# Side-chain swaps in a minibinder against an Asgard SnoaL-like protein

Target, a SnoaL-like domain-containing protein from the Asgard group: MLTTNPKLIAEVKSFFEEFVAAYPKDDLDRYLNLFSQDENLVMFGTSHKWLGWEEYKTAPAEEKERLGEITLTYDWLKINTHESVAWIASEVKVQFKVGEEWRIIPARLTGVVKKFQDKWKIVQGHISVSG

Starting binder, 80 residues: DFIARLTERIARAHGVSPSDDEVVFHVYFAASEFAARLGEAAVRRQFEAAEGDDEALRRLAHAIDPRLIPILERRYRENQ

Predicted starting complex, target first:
Amino acid sequence: MLTTNPKLIAEVKSFFEEFVAAYPKDDLDRYLNLFSQDENLVMFGTSHKWLGWEEYKTAPAEEKERLGEITLTYDWLKINTHESVAWIASEVKVQFKVGEEWRIIPARLTGVVKKFQDKWKIVQGHISVSG
Amino acid sequence: DFIARLTERIARAHGVSPSDDEVVFHVYFAASEFAARLGEAAVRRQFEAAEGDDEALRRLAHAIDPRLIPILERRYRENQ
Repeated sequence: MLTTNPKLIAEVKSFFEEFVAAYPKDDLDRYLNLFSQDENLVMFGTSHKWLGWEEYKTAPAEEKERLGEITLTYDWLKINTHESVAWIASEVKVQFKVGEEWRIIPARLTGVVKKFQDKWKIVQGHISVSG
Repeated sequence: DFIARLTERIARAHGVSPSDDEVVFHVYFAASEFAARLGEAAVRRQFEAAEGDDEALRRLAHAIDPRLIPILERRYRENQ
């Protein structure tokens, strides 16, 4: 049974805004601290899979090194909460640079966040593009 | 930025516009990963050897990532 809890929804929305703002920039620790840093983390990228924190912890830095800055914005965000867990869905726009030209594509994002000791952390994430 | 030029040439070798952001996303990201794995100099040499030959560019796209081929073919068909 899904229930609406406006306080939890607002907290998760603020968390999502932080995730979007921190999406790999120069301050990688800001981004990495949003994740549950344990063996149960699951992340799917557009062409990669990471099972557990030990696999994922270097991925954002490697992506930034290889591809430069990627900017994320969202068109809509749906949040559902139950107790200390929330699941989200969003359509996002991925802005990336090729040579000197910025390009933009739509992508689909889903994720699961869980509240630990008053802090929300990502425990599962998935982003995909058409293909 | 030779990866950007490589991306454009691969798209054109498959009859797809280099303005197709979906194709550019997939090819550019795969080629960047290919260059990170093999070294930029090695990939630059492969690109330079293939640059004037569409068939060679199609083979290079396959070497970069075979999963690019159905994407390129689908986008070609969708734009006919």

The binder meets the target mainly through its second helix. Binder Phe25, Tyr28 and Phe29 cover a largely nonpolar patch that includes target Leu67, Ile70, Phe96, Val98 and Ile105. Around it lie target Arg103 on a strand, Arg66 on a helix, and the loop segments Thr46–His48 and Val129–Gly131.

All structures and binding outcomes here come from computation, not experiment. Each mutant is built from and compared with the parent sequence, the best design up to that point.

## 1. p.Tyr28Ile

Binder Tyr28, in helix 2, rests against target Leu67 and Val98. Predicted affinity falls sharply, and the mutant cannot be placed reliably on the target. Isoleucine is hydrophobic, but its short, branched side chain probably cannot span these residues as a ring does.

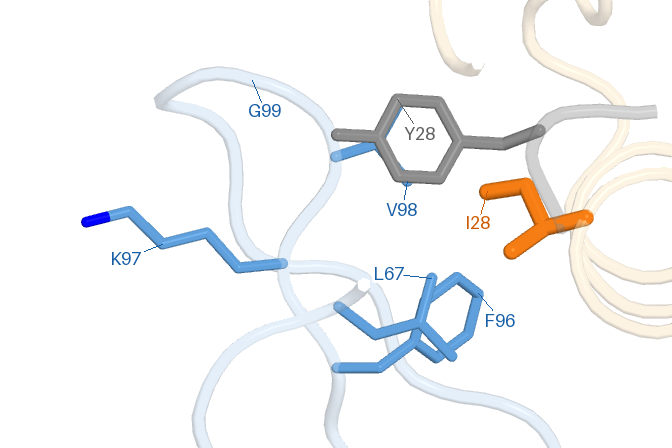
The p.Tyr28Ile swap near target Leu67 and Val98, with the old side chain gray, the new one orange and target residues blue. In every panel, a dashed line is a polar contact in that particular model; some don't hold up in repeat predictions, and the text doesn't count them.

## 2. p.Phe29Pro

The neighboring binder residue, Phe29, touches target Leu67, Ile70 and Phe96. With proline there, predicted affinity falls steeply and no dependable complex emerges. Proline lacks a backbone amide hydrogen and likely distorts the main binding helix.

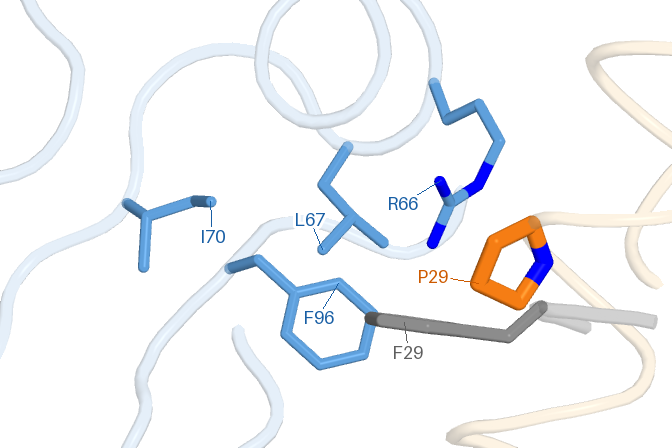
The p.Phe29Pro swap beside target Leu67, Ile70 and Phe96.

## 3. p.Pro18Tyr + p.Phe25Asn + p.Tyr28Val + p.Ser32Thr

Binder Pro18, in a loop, makes a backbone hydrogen bond to target Arg103. Phe25 contacts target Thr46, Phe96, Ile105 and Val129, Tyr28 covers Leu67 and Val98, and Ser32 grazes Arg66 and Leu67. Predicted affinity falls far, leaving the binding mode uncertain. Losing two central rings is a plausible cause, though no swap is isolated.

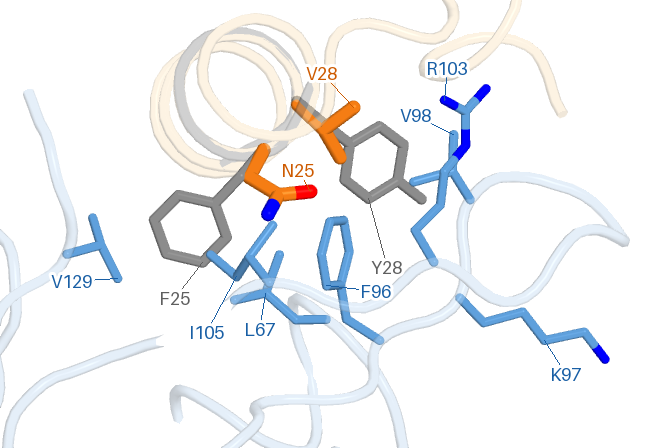
Swaps p.Phe25Asn + p.Tyr28Val, overlaid on the parent's pose, near target Leu67, Phe96, Val98 and Ile105.

## 4. p.Tyr28Phe

This swap removes only the hydroxyl from the binder ring lying against target Leu67 and Val98. Predicted affinity rises, and the mutant becomes the parent sequence. Phe28 keeps both contacts. The nonpolar patch seems to suit a ring without a polar group, which may be costly to withdraw from water.

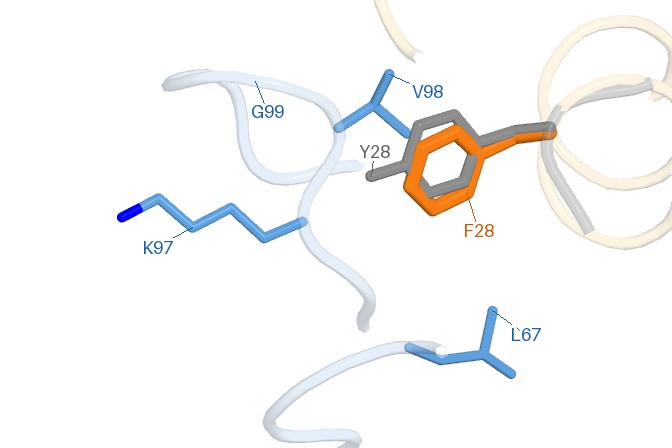
The p.Tyr28Phe swap next to target Leu67 and Val98.

## 5. p.Asp21Tyr

Binder Asp21, early in helix 2, lies against target Arg103 and forms a salt bridge with it. The result is a large fall in predicted affinity, with no trustworthy placement. Tyrosine is bulkier and uncharged, so the lost charge pair is a likely reason.

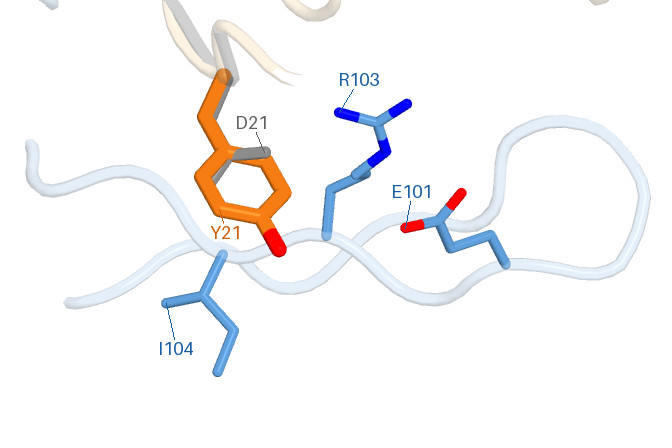
The p.Asp21Tyr swap, overlaid on the parent's pose, near target Glu101 and Arg103.

## 6. p.Asp20Glu + p.Val24Ile + p.Ser32Glu + p.Glu33Tyr

On the binder, loop residue Asp20 brushes target Arg103, Val24 touches Val98 and Arg103, Ser32 meets Arg66, and Glu33 hydrogen-bonds to His48. Predicted affinity falls heavily, and the complex is poorly defined. Larger side chains at 32 and 33 may crowd this edge of the site, but the four effects cannot be separated.

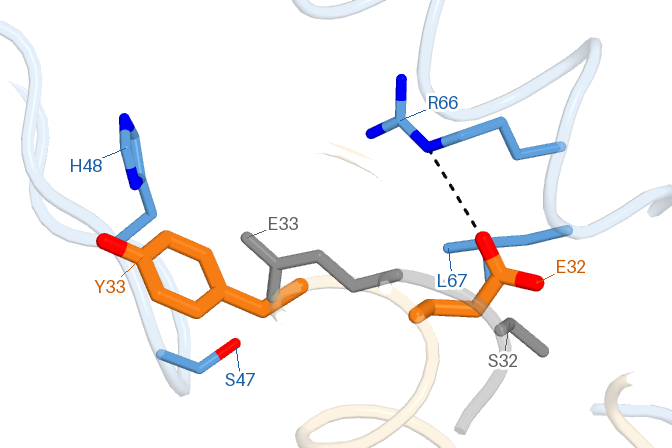
Swaps p.Ser32Glu + p.Glu33Tyr near target His48 and Arg66.

## 7. p.Ser32Asp

Binder Ser32 sits against target Arg66. Changing it alone makes predicted affinity fall sharply. Yet Asp32 forms a salt bridge with Arg66 and touches Leu67. Binder His26 also gains target Val129, while binder Ala36 loses Arg66. These contacts do not readily explain the loss, although a charge beside nonpolar Leu67 may cost more than the bridge returns.

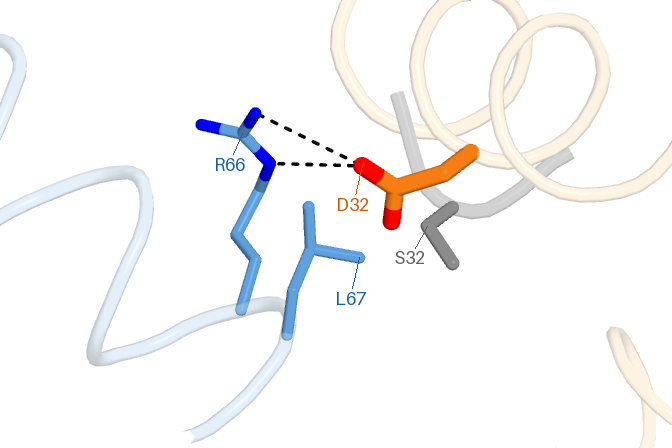
The p.Ser32Asp swap beside target Arg66 and Leu67.

## 8. p.Pro18Phe + p.Ser19Gly + p.Asp20Gly + p.Glu33Asp

Three swaps alter the binder loop, where Pro18 bonds through its backbone to target Arg103, and Ser19 and Asp20 skim the same residue. The fourth shortens Glu33, the partner of target His48. A steep fall in predicted affinity follows, without a credible bound arrangement. Two glycines could loosen the loop leading into helix 2, though their role is not tested separately.

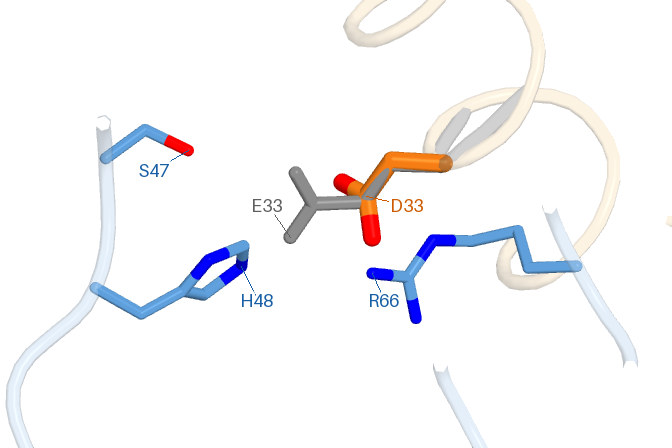
The p.Glu33Asp swap, overlaid on the parent's pose, near target Ser47, His48 and Arg66.

## 9. p.Ser19Tyr + p.Asp21Trp + p.Ser32Arg + p.Ile71Tyr

Binder Ser19 lightly touches target Arg103, Asp21 pairs with its charge, and Ser32 meets Arg66. Ile71, in helix 5, contacts target Gly131. Predicted affinity falls far below the parent's, and the binder's position is unresolved. Removing the acid near one target arginine and adding a positive charge near another could both contribute.

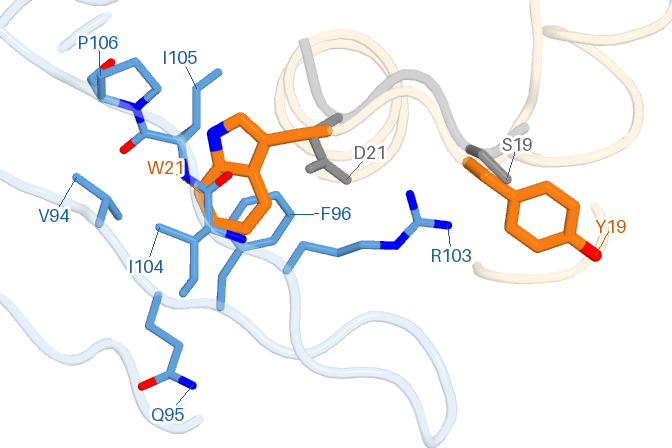
Swaps p.Ser19Tyr + p.Asp21Trp, overlaid on the parent's pose, near target Arg103, Ile104 and Ile105.

## 10. p.Phe29Met

Here a flexible, nonpolar chain replaces the binder ring touching target Leu67, Ile70 and Phe96. Predicted affinity holds about steady, and the parent sequence is retained. Met29 keeps only the Leu67 contact. The ring thus appears dispensable, which supports a backbone explanation for the proline result.

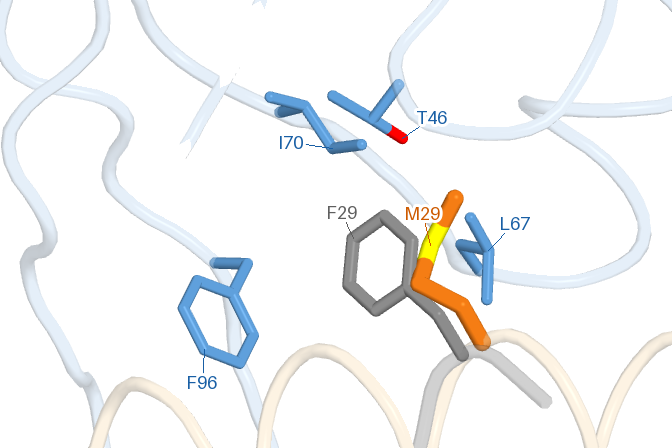
The p.Phe29Met swap near target Leu67, Ile70 and Phe96.

## 11. p.Glu22Thr + p.Val24Phe + p.Phe28Tyr + p.Phe29Asp

All four positions lie in binder helix 2. Glu22 contacts target Ile105 and Ser130, Val24 meets Val98 and Arg103, Phe28 covers Leu67 and Val98, and Phe29 touches Leu67, Ile70 and Phe96. Predicted affinity falls.

Phe24 and Tyr28 keep their positions' partners, but Thr22 makes only glancing contacts. Asp29 forms a salt bridge with target Arg66 and touches Leu67. Elsewhere, gains include a hydrogen bond from binder Arg67 to the target Ser47 backbone, while binder Ala4 loses Val98 and Ala36 loses Arg66. Undoing the swap of mutant 4 probably contributes, as may another charge beside target Leu67.

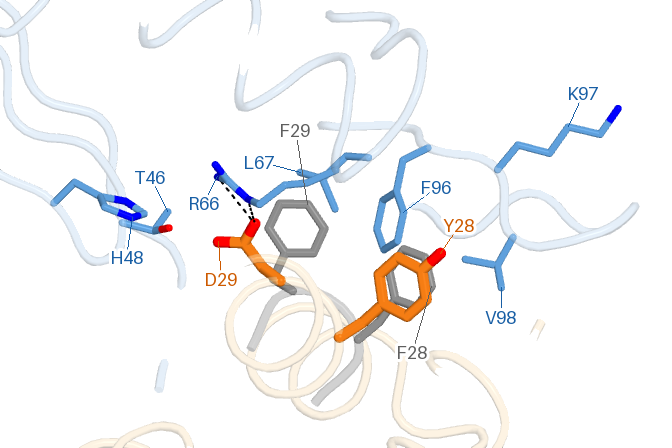
Swaps p.Phe28Tyr + p.Phe29Asp near target Arg66, Leu67 and Val98.

## 12. p.Asp21Arg + p.His26Tyr + p.Phe28Val + p.Ile71Ser

Binder Asp21 bridges to target Arg103, His26 hydrogen-bonds to the Ser130 backbone, Phe28 lies on Leu67 and Val98, and Ile71 meets Gly131. The mutant suffers a large fall in predicted affinity and cannot be confidently positioned. Repulsion from target Arg103 and loss of the ring at 28 are both plausible, in line with mutants 5 and 1.

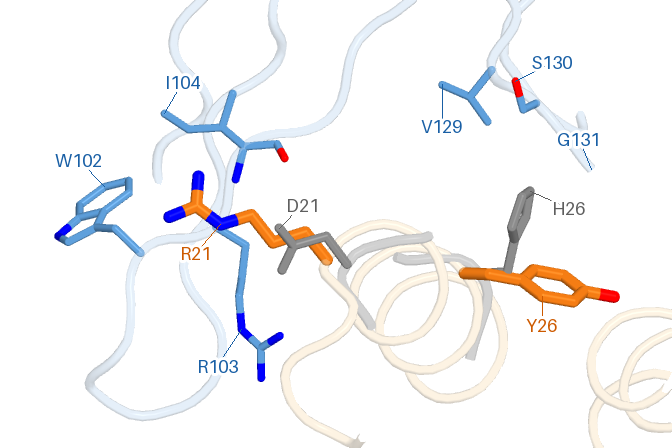
Swaps p.Asp21Arg + p.His26Tyr, overlaid on the parent's pose, near target Arg103 and Ser130.

## 13. p.Pro18Ala + p.Ser19Ala + p.Glu22Asp + p.Phe25Leu

Binder Pro18 and Ser19 adjoin target Arg103, Glu22 touches Ile105 and Ser130, and Phe25 reaches Thr46, Phe96, Ile105 and Val129. Predicted affinity falls markedly, and no convincing complex forms. Leucine may underfill the space occupied by Phe25, but the other swaps could also matter.

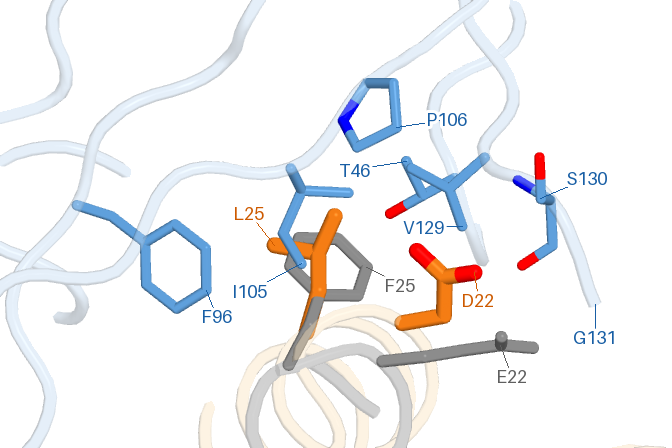
Swaps p.Glu22Asp + p.Phe25Leu near target Phe96, Ile105, Val129 and Ser130.

## 14. p.Glu22Arg + p.Phe25Ile + p.His26Met + p.Ile71Trp

These binder residues face the target's C-terminal end: Glu22 touches Ser130 and Ile105, Phe25 lies among Val129, Thr46, Phe96 and Ile105, His26 bonds to the Ser130 backbone, and Ile71 meets Gly131. Predicted affinity falls a long way, with the binding geometry left in doubt. Methionine cannot reproduce the histidine's hydrogen bond, and isoleucine lacks the ring's breadth, but neither effect is isolated.

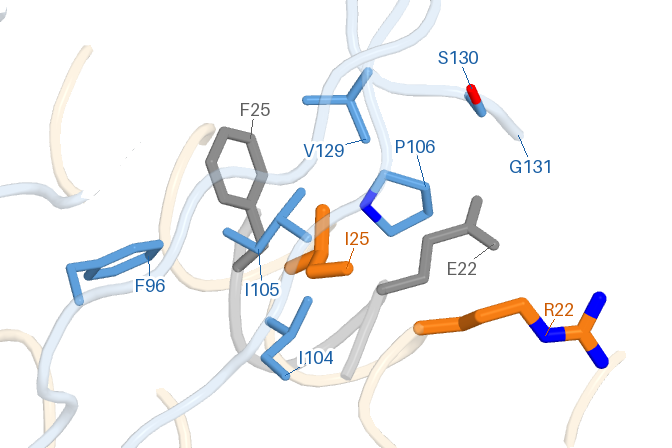
Swaps p.Glu22Arg + p.Phe25Ile near target Phe96, Ile105, Val129 and Ser130.

## 15. p.Ala36Tyr

Binder Ala36, farther along helix 2, touches only target Arg66. With tyrosine, predicted affinity rises, giving a new parent sequence that also carries Phe28. Tyr36 lies across target Glu62, Glu65 and Arg66, while binder Asp21 loses some close contact with Arg103. The ring probably covers the aliphatic parts of these charged side chains, with its hydroxyl suited to the polar surroundings.

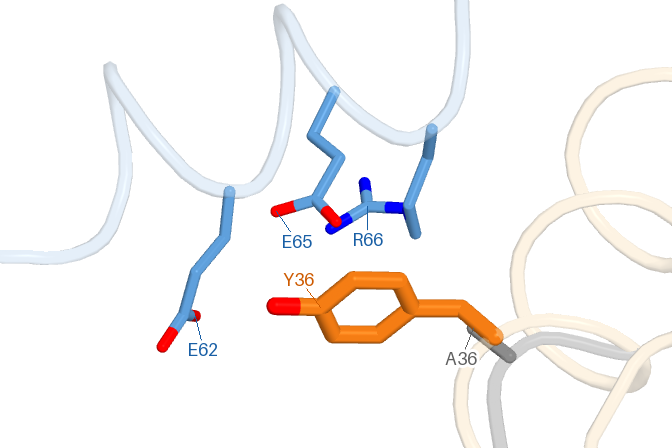
The p.Ala36Tyr swap beside target Glu62, Glu65 and Arg66.

## 16. p.Pro18Thr + p.Val24Ile + p.Phe29Gln + p.Glu33Asp

Binder Pro18 makes its backbone bond to target Arg103, Val24 meets Val98 and Arg103, and Phe29 touches Leu67, Ile70 and Phe96. Glu33 hydrogen-bonds to His48 and now lies against Arg66. Predicted affinity rises, and all four swaps are kept.

Thr18 and Ile24 preserve the earlier contacts. Gln29 trades nonpolar contacts for hydrogen bonds to target Thr46 and Ser47, and Asp33 exchanges the His48 bond for a salt bridge with Arg66. Binder Asp21 regains close contact with Arg103 and His26 reaches Gly131, while Glu22 loses Ser130 and Glu8 approaches the like-charged target Glu101. The new polar pairings may explain the gain, but no swap can be credited alone. Ile24 and Asp33 also appear in mutants 6 and 8, respectively, so their value cannot be read from any one combination.

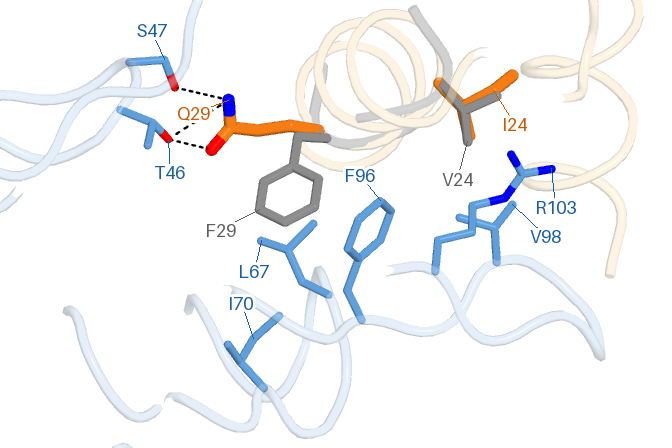
Swaps p.Val24Ile + p.Phe29Gln near target Thr46, Ser47, Val98 and Arg103.

## Final design and what the target favors

Mutant 16 is the best design overall, carrying p.Pro18Thr + p.Val24Ile + p.Tyr28Phe + p.Phe29Gln + p.Glu33Asp + p.Ala36Tyr. Its predicted affinity is far above that of the starting binder, and its interface is modelled with confidence.

Final sequence: DFIARLTERIARAHGVSTSDDEVIFHVFQAASDFAYRLGEAAVRRQFEAAEGDDEALRRLAHAIDPRLIPILERRYRENQ

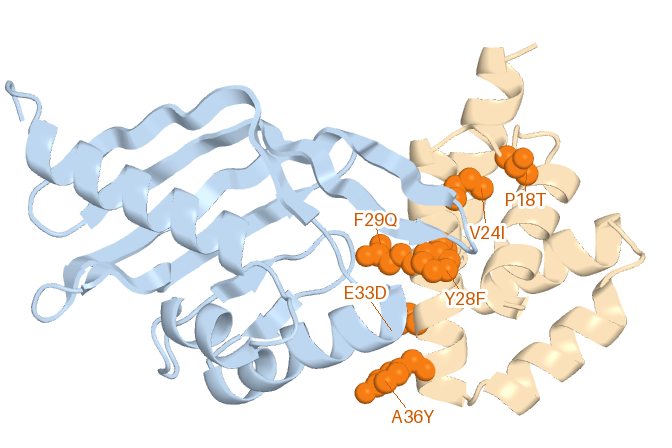
The final complex, with the target pale blue, the binder pale orange and side chains that differ from the start shown as orange spheres.

The predictions favor an intact helix 2 with an aromatic center. Binder position 28 does best with phenylalanine against target Leu67 and Val98. Phe25, against target Phe96, Ile105 and Val129, also seems worth keeping, although it is only ever replaced alongside other residues. Valine or isoleucine at 24 adjoins this center.

Around it, the predictions favor aspartate at binder position 21 for target Arg103, a small serine at 32, and tyrosine at 36 across target Glu62, Glu65 and Arg66. Binder His26 supplies a hydrogen bond to the target Ser130 backbone. Position 29 tolerates methionine, and the best combination uses Gln29 to reach target Thr46 and Ser47, with Asp33 pairing with Arg66.

They disfavor proline at binder position 29, short branched side chains at 28, loss of the acid at 21, and aspartate at 32, where even a new salt bridge accompanies much weaker predicted binding.